Interviewer: The target is an HTH arsR-type domain-containing protein from Haloferax sulfurifontis.

Target sequence: MPEHTHGEAIDEVSGTRWEDLLGDGSKPAILLGMLARRHEDLNKTDIAKAADVTRMTVDRNLGDLLDLGVIKPTRKAGNAQMYQFDADSHVGAALLELDRALMLTAVDDEQRE

Starting nanobody, numbered sequentially like the target: QVQLVESGGGSVQAGGSLRLSCAASGYTYSIRAMAWFRQAPGKGDERVAVILIGDGATNYADSVKGRFTISQDNAKNTVYLQMNSLKPEDTALYYCASVSYVNYRKISLNWGQGTQVTVSS

Here is the predicted structure of the unmutated complex.
């Protein structure tokens, strides 16, 4: 039998390569969630869902990420401030390159299994 | 859940061309990368091409560089593999795979069933 069977959906996955590199943490989770949705802006509830963290966790961490410039405020939607991953910032551009490298590593690990 | 369905395989003479399609359905906005793999009879799997969703960055196996091109149609959630200058050694079952972000702790890996490509000398 081949090592893996083609045509079968896989429901189970390992942790992300981000988690493998950076460990368990709220800021990396927020960054990956916002990077994955970087083509749209998000309110804090959207960020919490994208990162799979609580709204309180977003409230505690967002200020530091804004200060680094890796995320940016965009517009107001009613009373809600919207935010977006800033791929044009120095830190954002570097994280995007890191994410690309980690995705390629994940695909290559599939091949070896 | 993401489901992948390949099409476009078939038989062709050496030097010919084929275009494979992989249509993704389900929770597709979470897809981070899509790739084409192939498995020739009696051989292990080879990653042929990968495209990173969003910015379109690509990477190819050396064996296919310059002959194969991966591309994407975001409106249809479909990736393509254009295969030119086909050789008998390109004969394989071609299947697509996706890597989806579920959350920081979990990614989902999905494969399609594959489409056969046969290149006659």
């Amino acid at each position: 039998m081949p090592e893996h069977t083609h045509g079968e959906a896989i429901d189970e996955v390992s942790g992300t390569r981000w988690e493998d590199l950076l460990g368990d943490g709220s800021k990396p989770a927020i960054l990956l969630g916002m990077l994955a949705r970087r083509h749209e802006d998000l309110n804090k509830t959207d960020i919490a869902k994208a990162a799979d963290v609580t709204r309180m966790t977003v409230d505690r961490n967002l200020g530091d990420l804004l200060d680094l410039g890796v995320i940016k405020p965009t517009r107001k939607a009613g009373n809600a401030q919207m935010y977006q991953f800033d791929a044009d910032s120095h830190v954002g551009a570097a994280l995007l390159e890191l994410d690309r490298a980690l995705m390629l590593t994940a695909v290559d690990d599939e091949q070896r299994e | 859940q993401v489901q992948l369905v390949e099409s476009g395989g078939g038989s062709v003479q050496a030097g010919g061309s084929l275009r494979l399609s992989c249509a993704a359905s389900g929770y597709t906005y979470s897809i981070r990368a899509m790739a084409w793999f192939r498995q020739a009879p009696g051989k292990g799997d080879e990653r042929v091409a990968v495209i990173l969703i969003g910015d379109g960055a690509t990477n190819y196996a050396d064996s296919v560089k310059g002959r194969f091109t991966i591309s994407q149609d975001n409106a249809k959630n479909t990736v393509y593999l254009q295969m030119n200058s086909l050789k008998p050694e390109d004969t394989a079952l071609y299947y697509c795979a996706s890597v989806s972000y579920v959350n920081y702790r979990k990614i989902s890996l999905n494969w399609g069933q594959g489409t056969q490509v046969t290149v006659s000398s």

Designer: Every complex here is modelled, and every binding outcome is predicted rather than measured.

Interviewer: Judge the binder's Leu109→Asp + Asn110→Asp variant: does binding drop?

Designer: Yes, predicted binding drops. In CDR3, Leu109 rests against target Glu110, and Asn110 grazes target Ala9 and Ile10. No reliable complex emerges, perhaps because the added negative charge repels that glutamate.

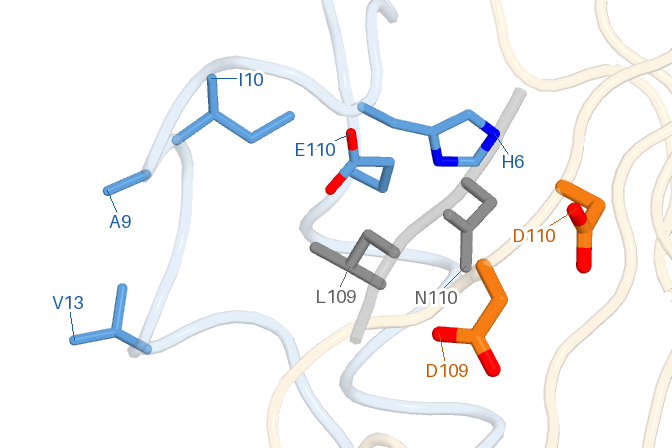
Leu109→Asp + Asn110→Asp, with old side chains gray, new ones orange, and target residues including Ile10 and Glu110 blue. Dashes in these pictures mark polar contacts in a single prediction; the text follows the consensus of the predictions, so the two can differ.

Interviewer: Would Tyr101→Met tighten or loosen the grip?

Designer: Neither, by prediction. This CDR3 position still touches target Leu32, and trades a hydrogen bond to target Ala50's backbone for packing against Ala36. The starting design remains the incumbent.

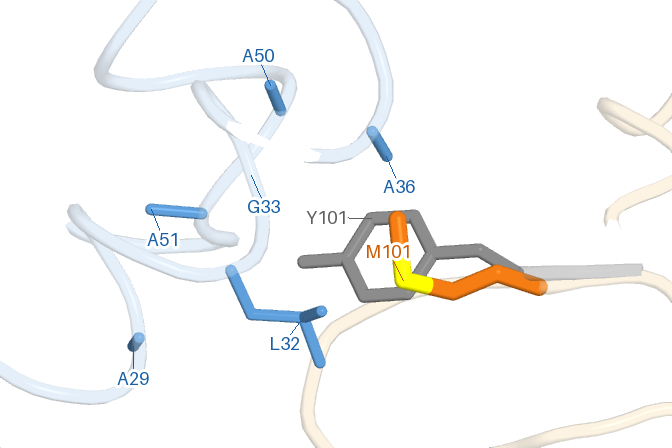
Tyr101→Met with target Leu32, Ala36 and Ala50.

Interviewer: Evaluate Arg32→Lys + Tyr101→Leu against the incumbent.

Designer: It is predicted to underperform. Arg32, in CDR1, forms a salt bridge with target Asp99 and touches Met103. Lysine keeps the charge and leucine lacks tyrosine's hydroxyl, but without a dependable pose the cause is unclear.

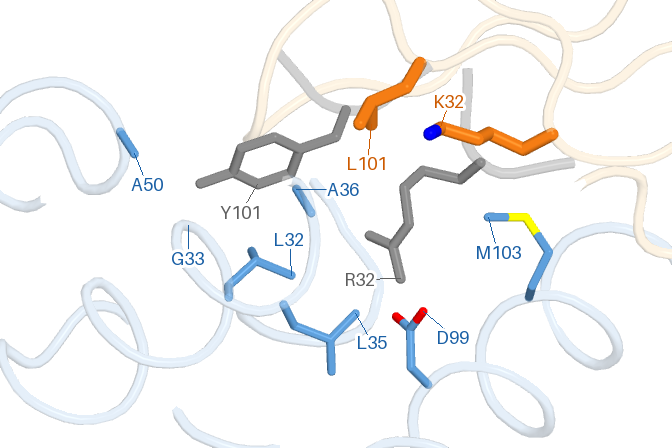
Arg32→Lys + Tyr101→Leu with target Leu32, Asp99 and Met103.

Interviewer: Any binding benefit from Arg32→Phe + Ile107→Lys?

Designer: None, it's a predicted liability. Phenylalanine cannot form the salt bridge, and lysine adds charge where CDR3's Ile107 meets target Thr16 and pairs backbones with Ser14. Either might explain why the binder finds no clear placement.

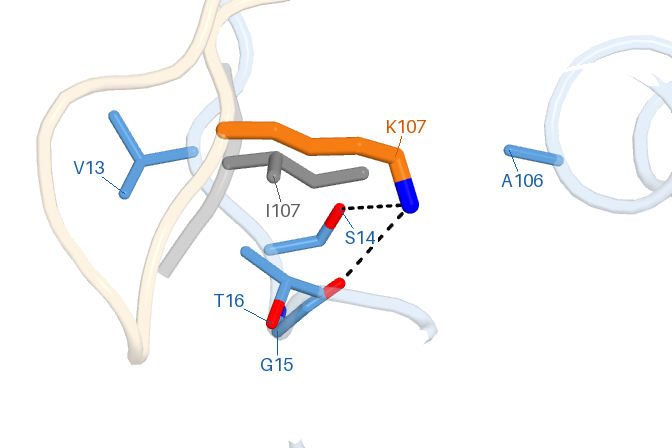
Ile107→Lys with target Ser14 and Thr16.

Interviewer: Does binding drop with Arg32→Leu + Ser108→Asp?

Designer: Yes, it is expected to. Leucine removes the charge facing target Asp99, while CDR3's Ser108, which skims target Ile10 and Val13, becomes acidic beside an acidic strand. Repulsion is plausible, though the pose is uncertain.

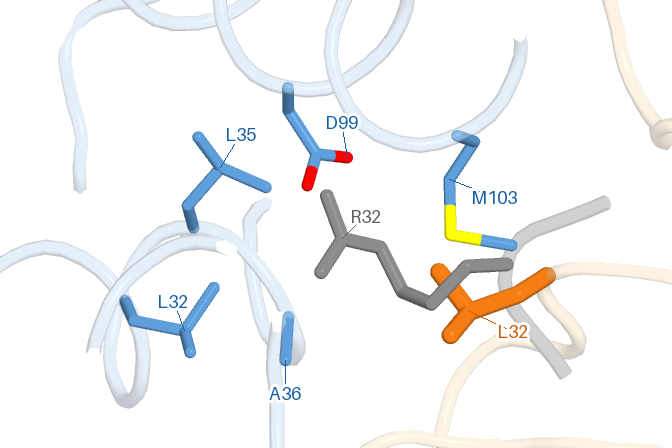
Arg32→Leu with target Asp99 and Met103.

Interviewer: Would Arg32→Thr + Tyr101→Arg tighten or loosen the grip?

Designer: Likely neither, in the model, so the incumbent stays. Thr32 only brushes target Met103, but Arg101 takes over the salt bridge to target Asp99, which may compensate.

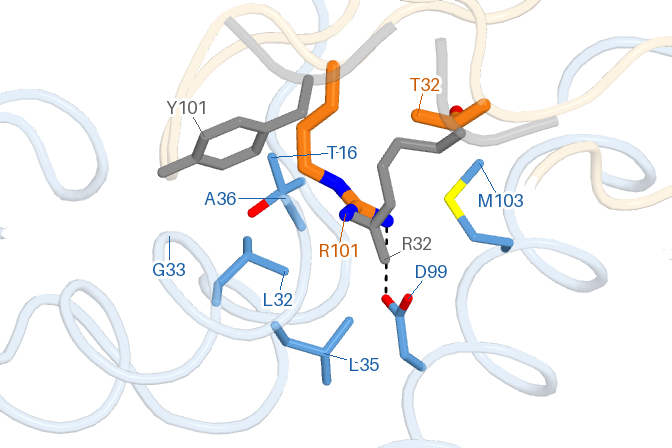
Arg32→Thr + Tyr101→Arg with target Leu32, Asp99 and Met103.

Interviewer: How does Tyr104→Arg + Ile107→Thr compare with the incumbent?

Designer: It underperforms in the prediction. CDR3's Tyr104 nestles among target Trp18, Pro28, Ala29 and Leu32, hydrogen-bonding to nearby backbone. Arginine may suit that largely nonpolar site poorly, and threonine offers target Thr16 less hydrophobic surface. No convincing complex forms.

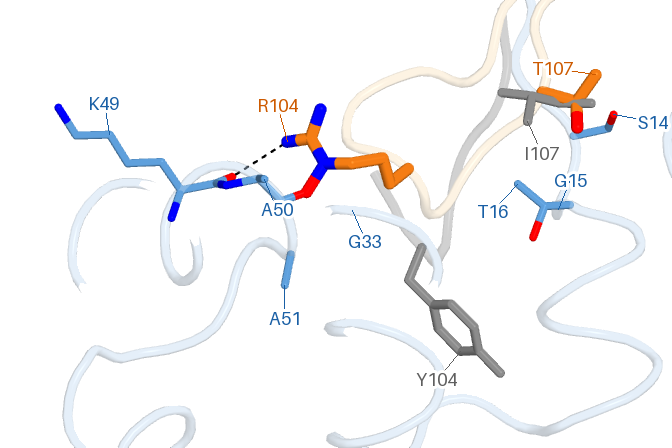
Tyr104→Arg + Ile107→Thr with target Ser14, Thr16 and Ala50.

Interviewer: Any benefit from Arg105→Val?

Designer: None, computed binding weakens. Arg105, in CDR3, forms salt bridges with target Glu19 and Asp24. Valine can make neither, which probably explains the unsettled pose.

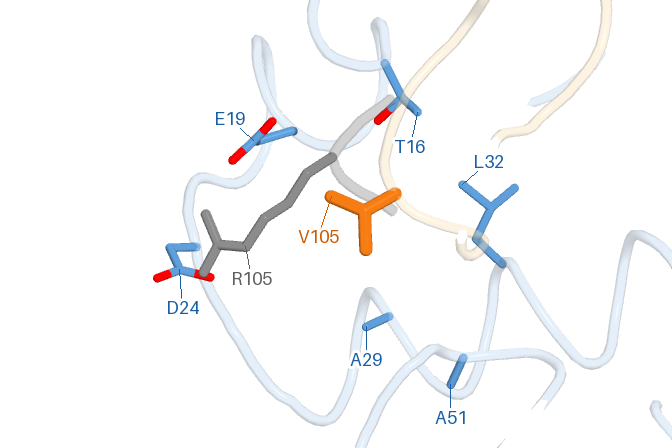
Arg105→Val laid onto the earlier design's pose, with target Glu19 and Asp24.

Interviewer: Judge Leu109→Tyr: does binding drop?

Designer: No, predicted binding climbs, making this the incumbent. The larger ring keeps target Glu110 and also reaches Glu12, apparently bridging helix and strand. Binder Tyr101 gains contact with target Met103, and binder Tyr104 pairs backbones with target Thr16.

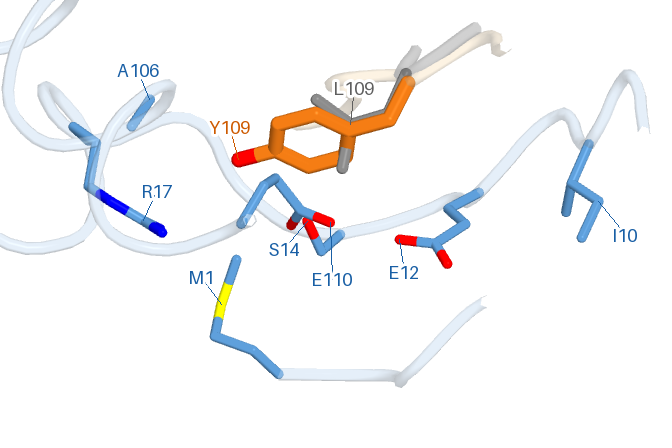
Leu109→Tyr with target Glu12 and Glu110.

Interviewer: Would Tyr104→Gly tighten or loosen the grip?

Designer: Loosen it, the model predicts. Glycine removes the ring lying against target Trp18, Pro28 and Leu32, presumably leaving that site unfilled, and no trustworthy pose results.

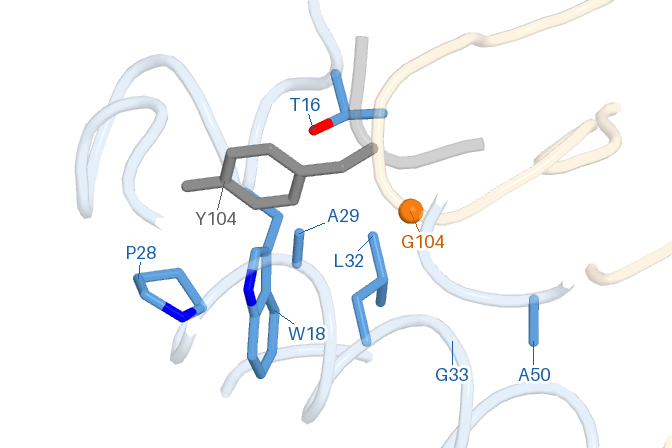
Tyr104→Gly with target Trp18, Pro28 and Leu32.

Interviewer: Evaluate Tyr104→Trp + Tyr109→Ile against the incumbent.

Designer: It is expected to do worse. Tryptophan may crowd the tyrosine's site, and isoleucine may fail to span target Glu12 and Glu110. The structure is too uncertain to tell.

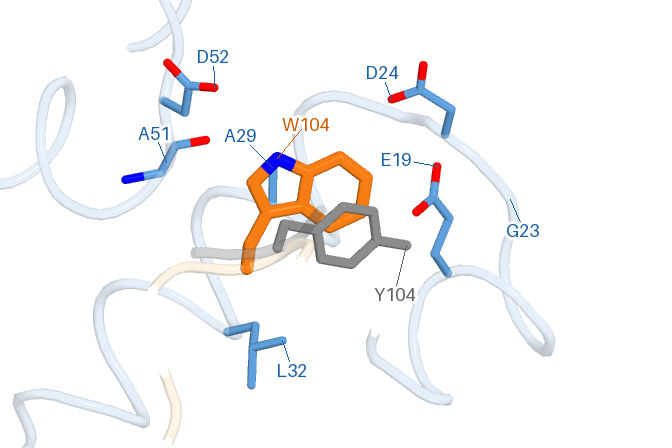
Tyr104→Trp with target Glu19, Ala29 and Leu32.

Interviewer: Any benefit from Tyr104→Gly + Ser108→Arg?

Designer: Yes, a predicted benefit, and both carry forward. Gly104 gives up the ring's contacts and pairs backbones with target Ala50. Arg108 turns serine's hydrogen bond with target Asp11 into a salt bridge and lies against Val13. Since glycine alone fares worse, arginine makes the difference in this pairing, perhaps by anchoring a rearranged loop.

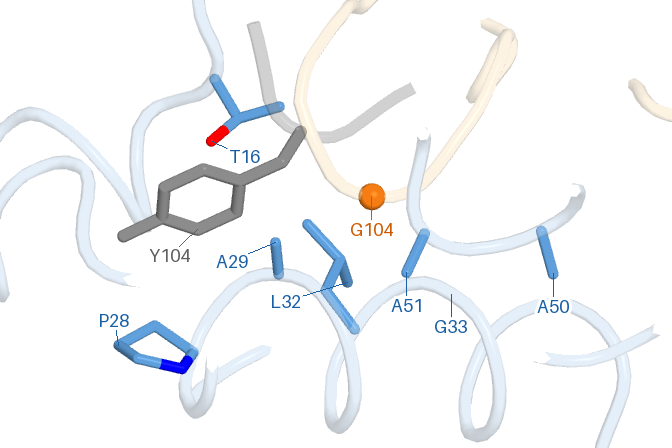
Tyr104→Gly with target Ala29, Leu32 and Ala50.

Interviewer: Judge Asp55→Tyr + Lys106→Ser: does binding drop?

Designer: Yes, sharply, in the prediction. In CDR2, Tyr55 gains hydrogen bonds to target Leu96 and Asp99 but forfeits the salt bridge to Arg100. In CDR3, Ser106 loses lysine's packing against target Val13, and binder Ile107 loses its backbone bond to target Ser14. The new contacts apparently cannot compensate.

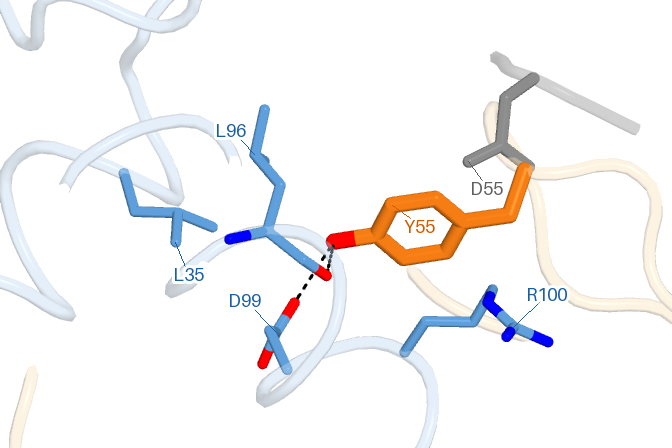
Asp55→Tyr with target Leu96, Asp99 and Arg100.

Interviewer: Would Asp55→Ile + Gly104→Pro tighten or loosen the grip?

Designer: Loosen it greatly, by prediction, leaving no credible pose. Isoleucine cannot pair charges with target Arg100, and rigid proline, lacking an amide hydrogen, may disrupt the backbone bond to target Ala50.

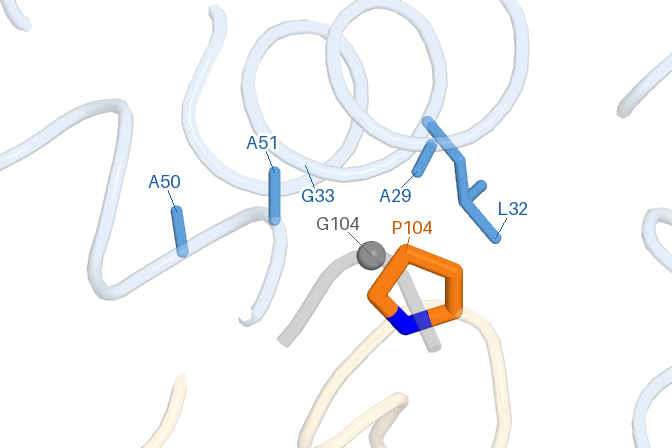
Gly104→Pro with target Ala50 and Ala51.

Interviewer: How does Ile107→Thr + Arg108→Ser compare with the incumbent?

Designer: It is predicted to fall short. Serine surrenders the salt bridge to target Asp11. Thr107 loses isoleucine's contact with target Met103, and its backbone partners shift from target Ser14 to Val13 and Gly15, suggesting a slipped strand.

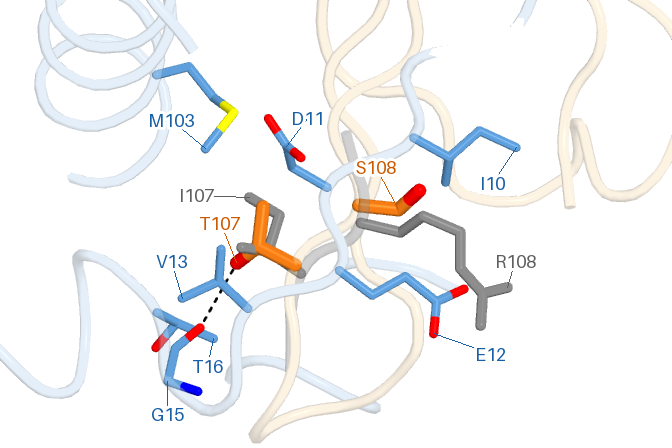
Ile107→Thr + Arg108→Ser with target Asp11, Val13, Gly15 and Met103.

Interviewer: Any benefit from Val99→Phe + Arg105→Lys?

Designer: Yes, a large predicted benefit, giving a new incumbent. In CDR3, Val99 touches only target Met103, whereas phenylalanine also covers Val107 and Glu110 along that helix. Lys105 keeps arginine's current contacts with target Ala29 and Asp52, though not Asp24, and framework Trp111 gains a backbone bond to target Ile10. The ring's broader packing could explain the gain, but neither replacement is tested alone.

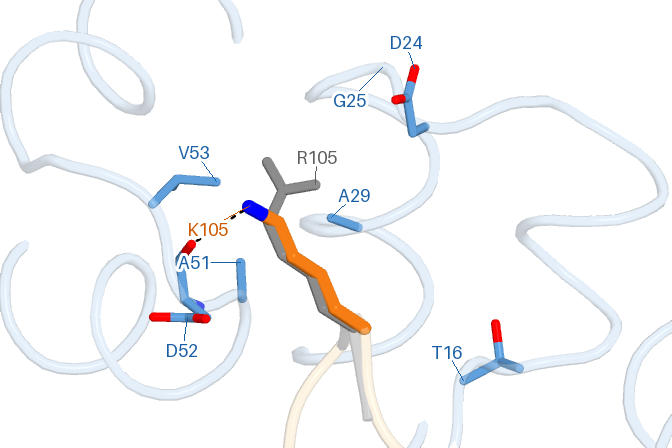
Arg105→Lys with target Asp24, Ala29 and Asp52.

Interviewer: Judge Tyr101→Phe: does binding drop?

Designer: Yes, computed binding falls steeply. Tyr101 now hydrogen-bonds to target Asp99. Without the hydroxyl, the ring keeps target Leu32 and Ala36 but loses Asp99, Thr16 and Met103, suggesting that the bond positions it.

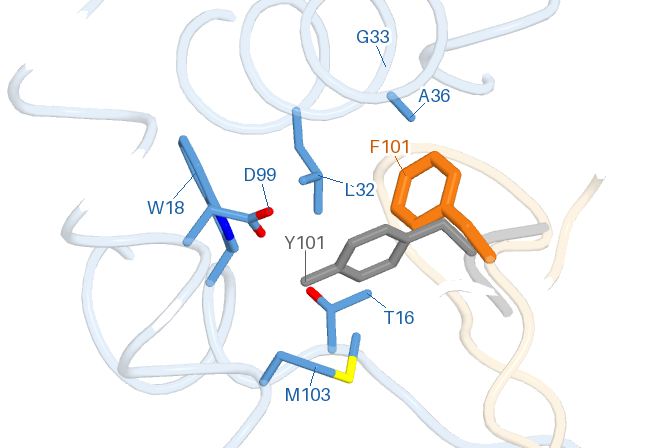
Tyr101→Phe with target Leu32, Ala36, Asp99 and Met103.

Interviewer: Would Phe99→Val + Lys106→Ala tighten or loosen the grip?

Designer: Loosen it severely, in the model, with no well-defined complex. Both side chains shrink, probably sacrificing packing against the target's helix around Val107 and its strand at Val13.

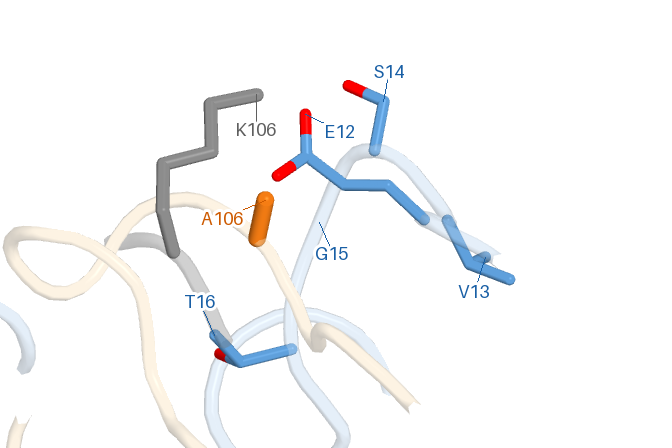
Lys106→Ala with target Val13 and Ser14.

Interviewer: Evaluate Phe99→Arg against the incumbent.

Designer: It is expected to do far worse, and its placement is unresolved. Although target Glu110 is nearby, a charged side chain probably sits badly against hydrophobic Met103 and Val107.

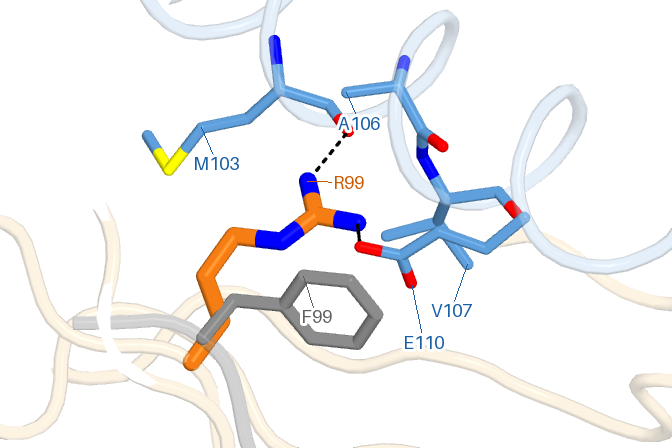
Phe99→Arg with target Met103, Val107 and Glu110.

Interviewer: Which design comes out best?

Designer: The one carrying Val99→Phe + Tyr104→Gly + Arg105→Lys + Ser108→Arg + Leu109→Tyr, predicted to bind far better than the start.

Final sequence: QVQLVESGGGSVQAGGSLRLSCAASGYTYSIRAMAWFRQAPGKGDERVAVILIGDGATNYADSVKGRFTISQDNAKNTVYLQMNSLKPEDTALYYCASFSYVNGKKIRYNWGQGTQVTVSS

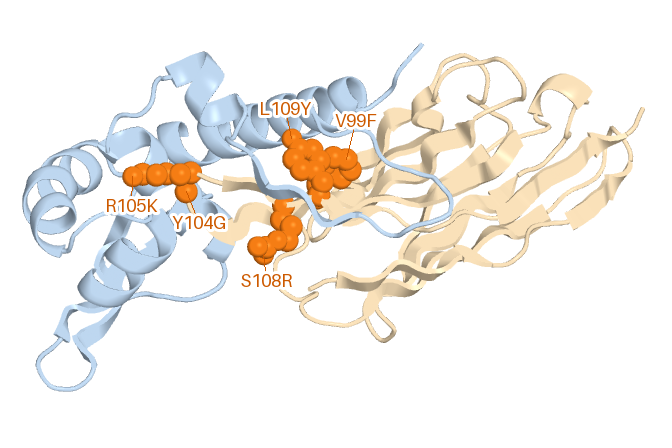
The final complex, with the target pale blue, the binder pale orange, and side chains differing from the start as orange spheres.

Interviewer: What does this target want from a binder?

Designer: The predictions favor a CDR3 that holds both helix and strand. On the helix, that means aromatic Phe99 against target Met103 and Val107, and Tyr101's hydroxyl reaching target Asp99. Along the strand, binder Ile107, Tyr109 and Trp111 pair backbones with target Ser14, Glu12 and Ile10, while positive Arg108 meets target Asp11 and long Lys106 covers target Val13. Binder Gly104 is favored only alongside Arg108.

Around this core, binder Arg32, Arg47 and Asp55 complement the charges of target Asp99, Asp108 and Arg100. The predictions argue against putting charge at binder position 99 or removing Tyr101's hydroxyl in the final loop. Less certainly, since the evidence comes from paired replacements, they disfavor acids at 108 to 110, polar side chains at 107, proline at 104 and losing Asp55.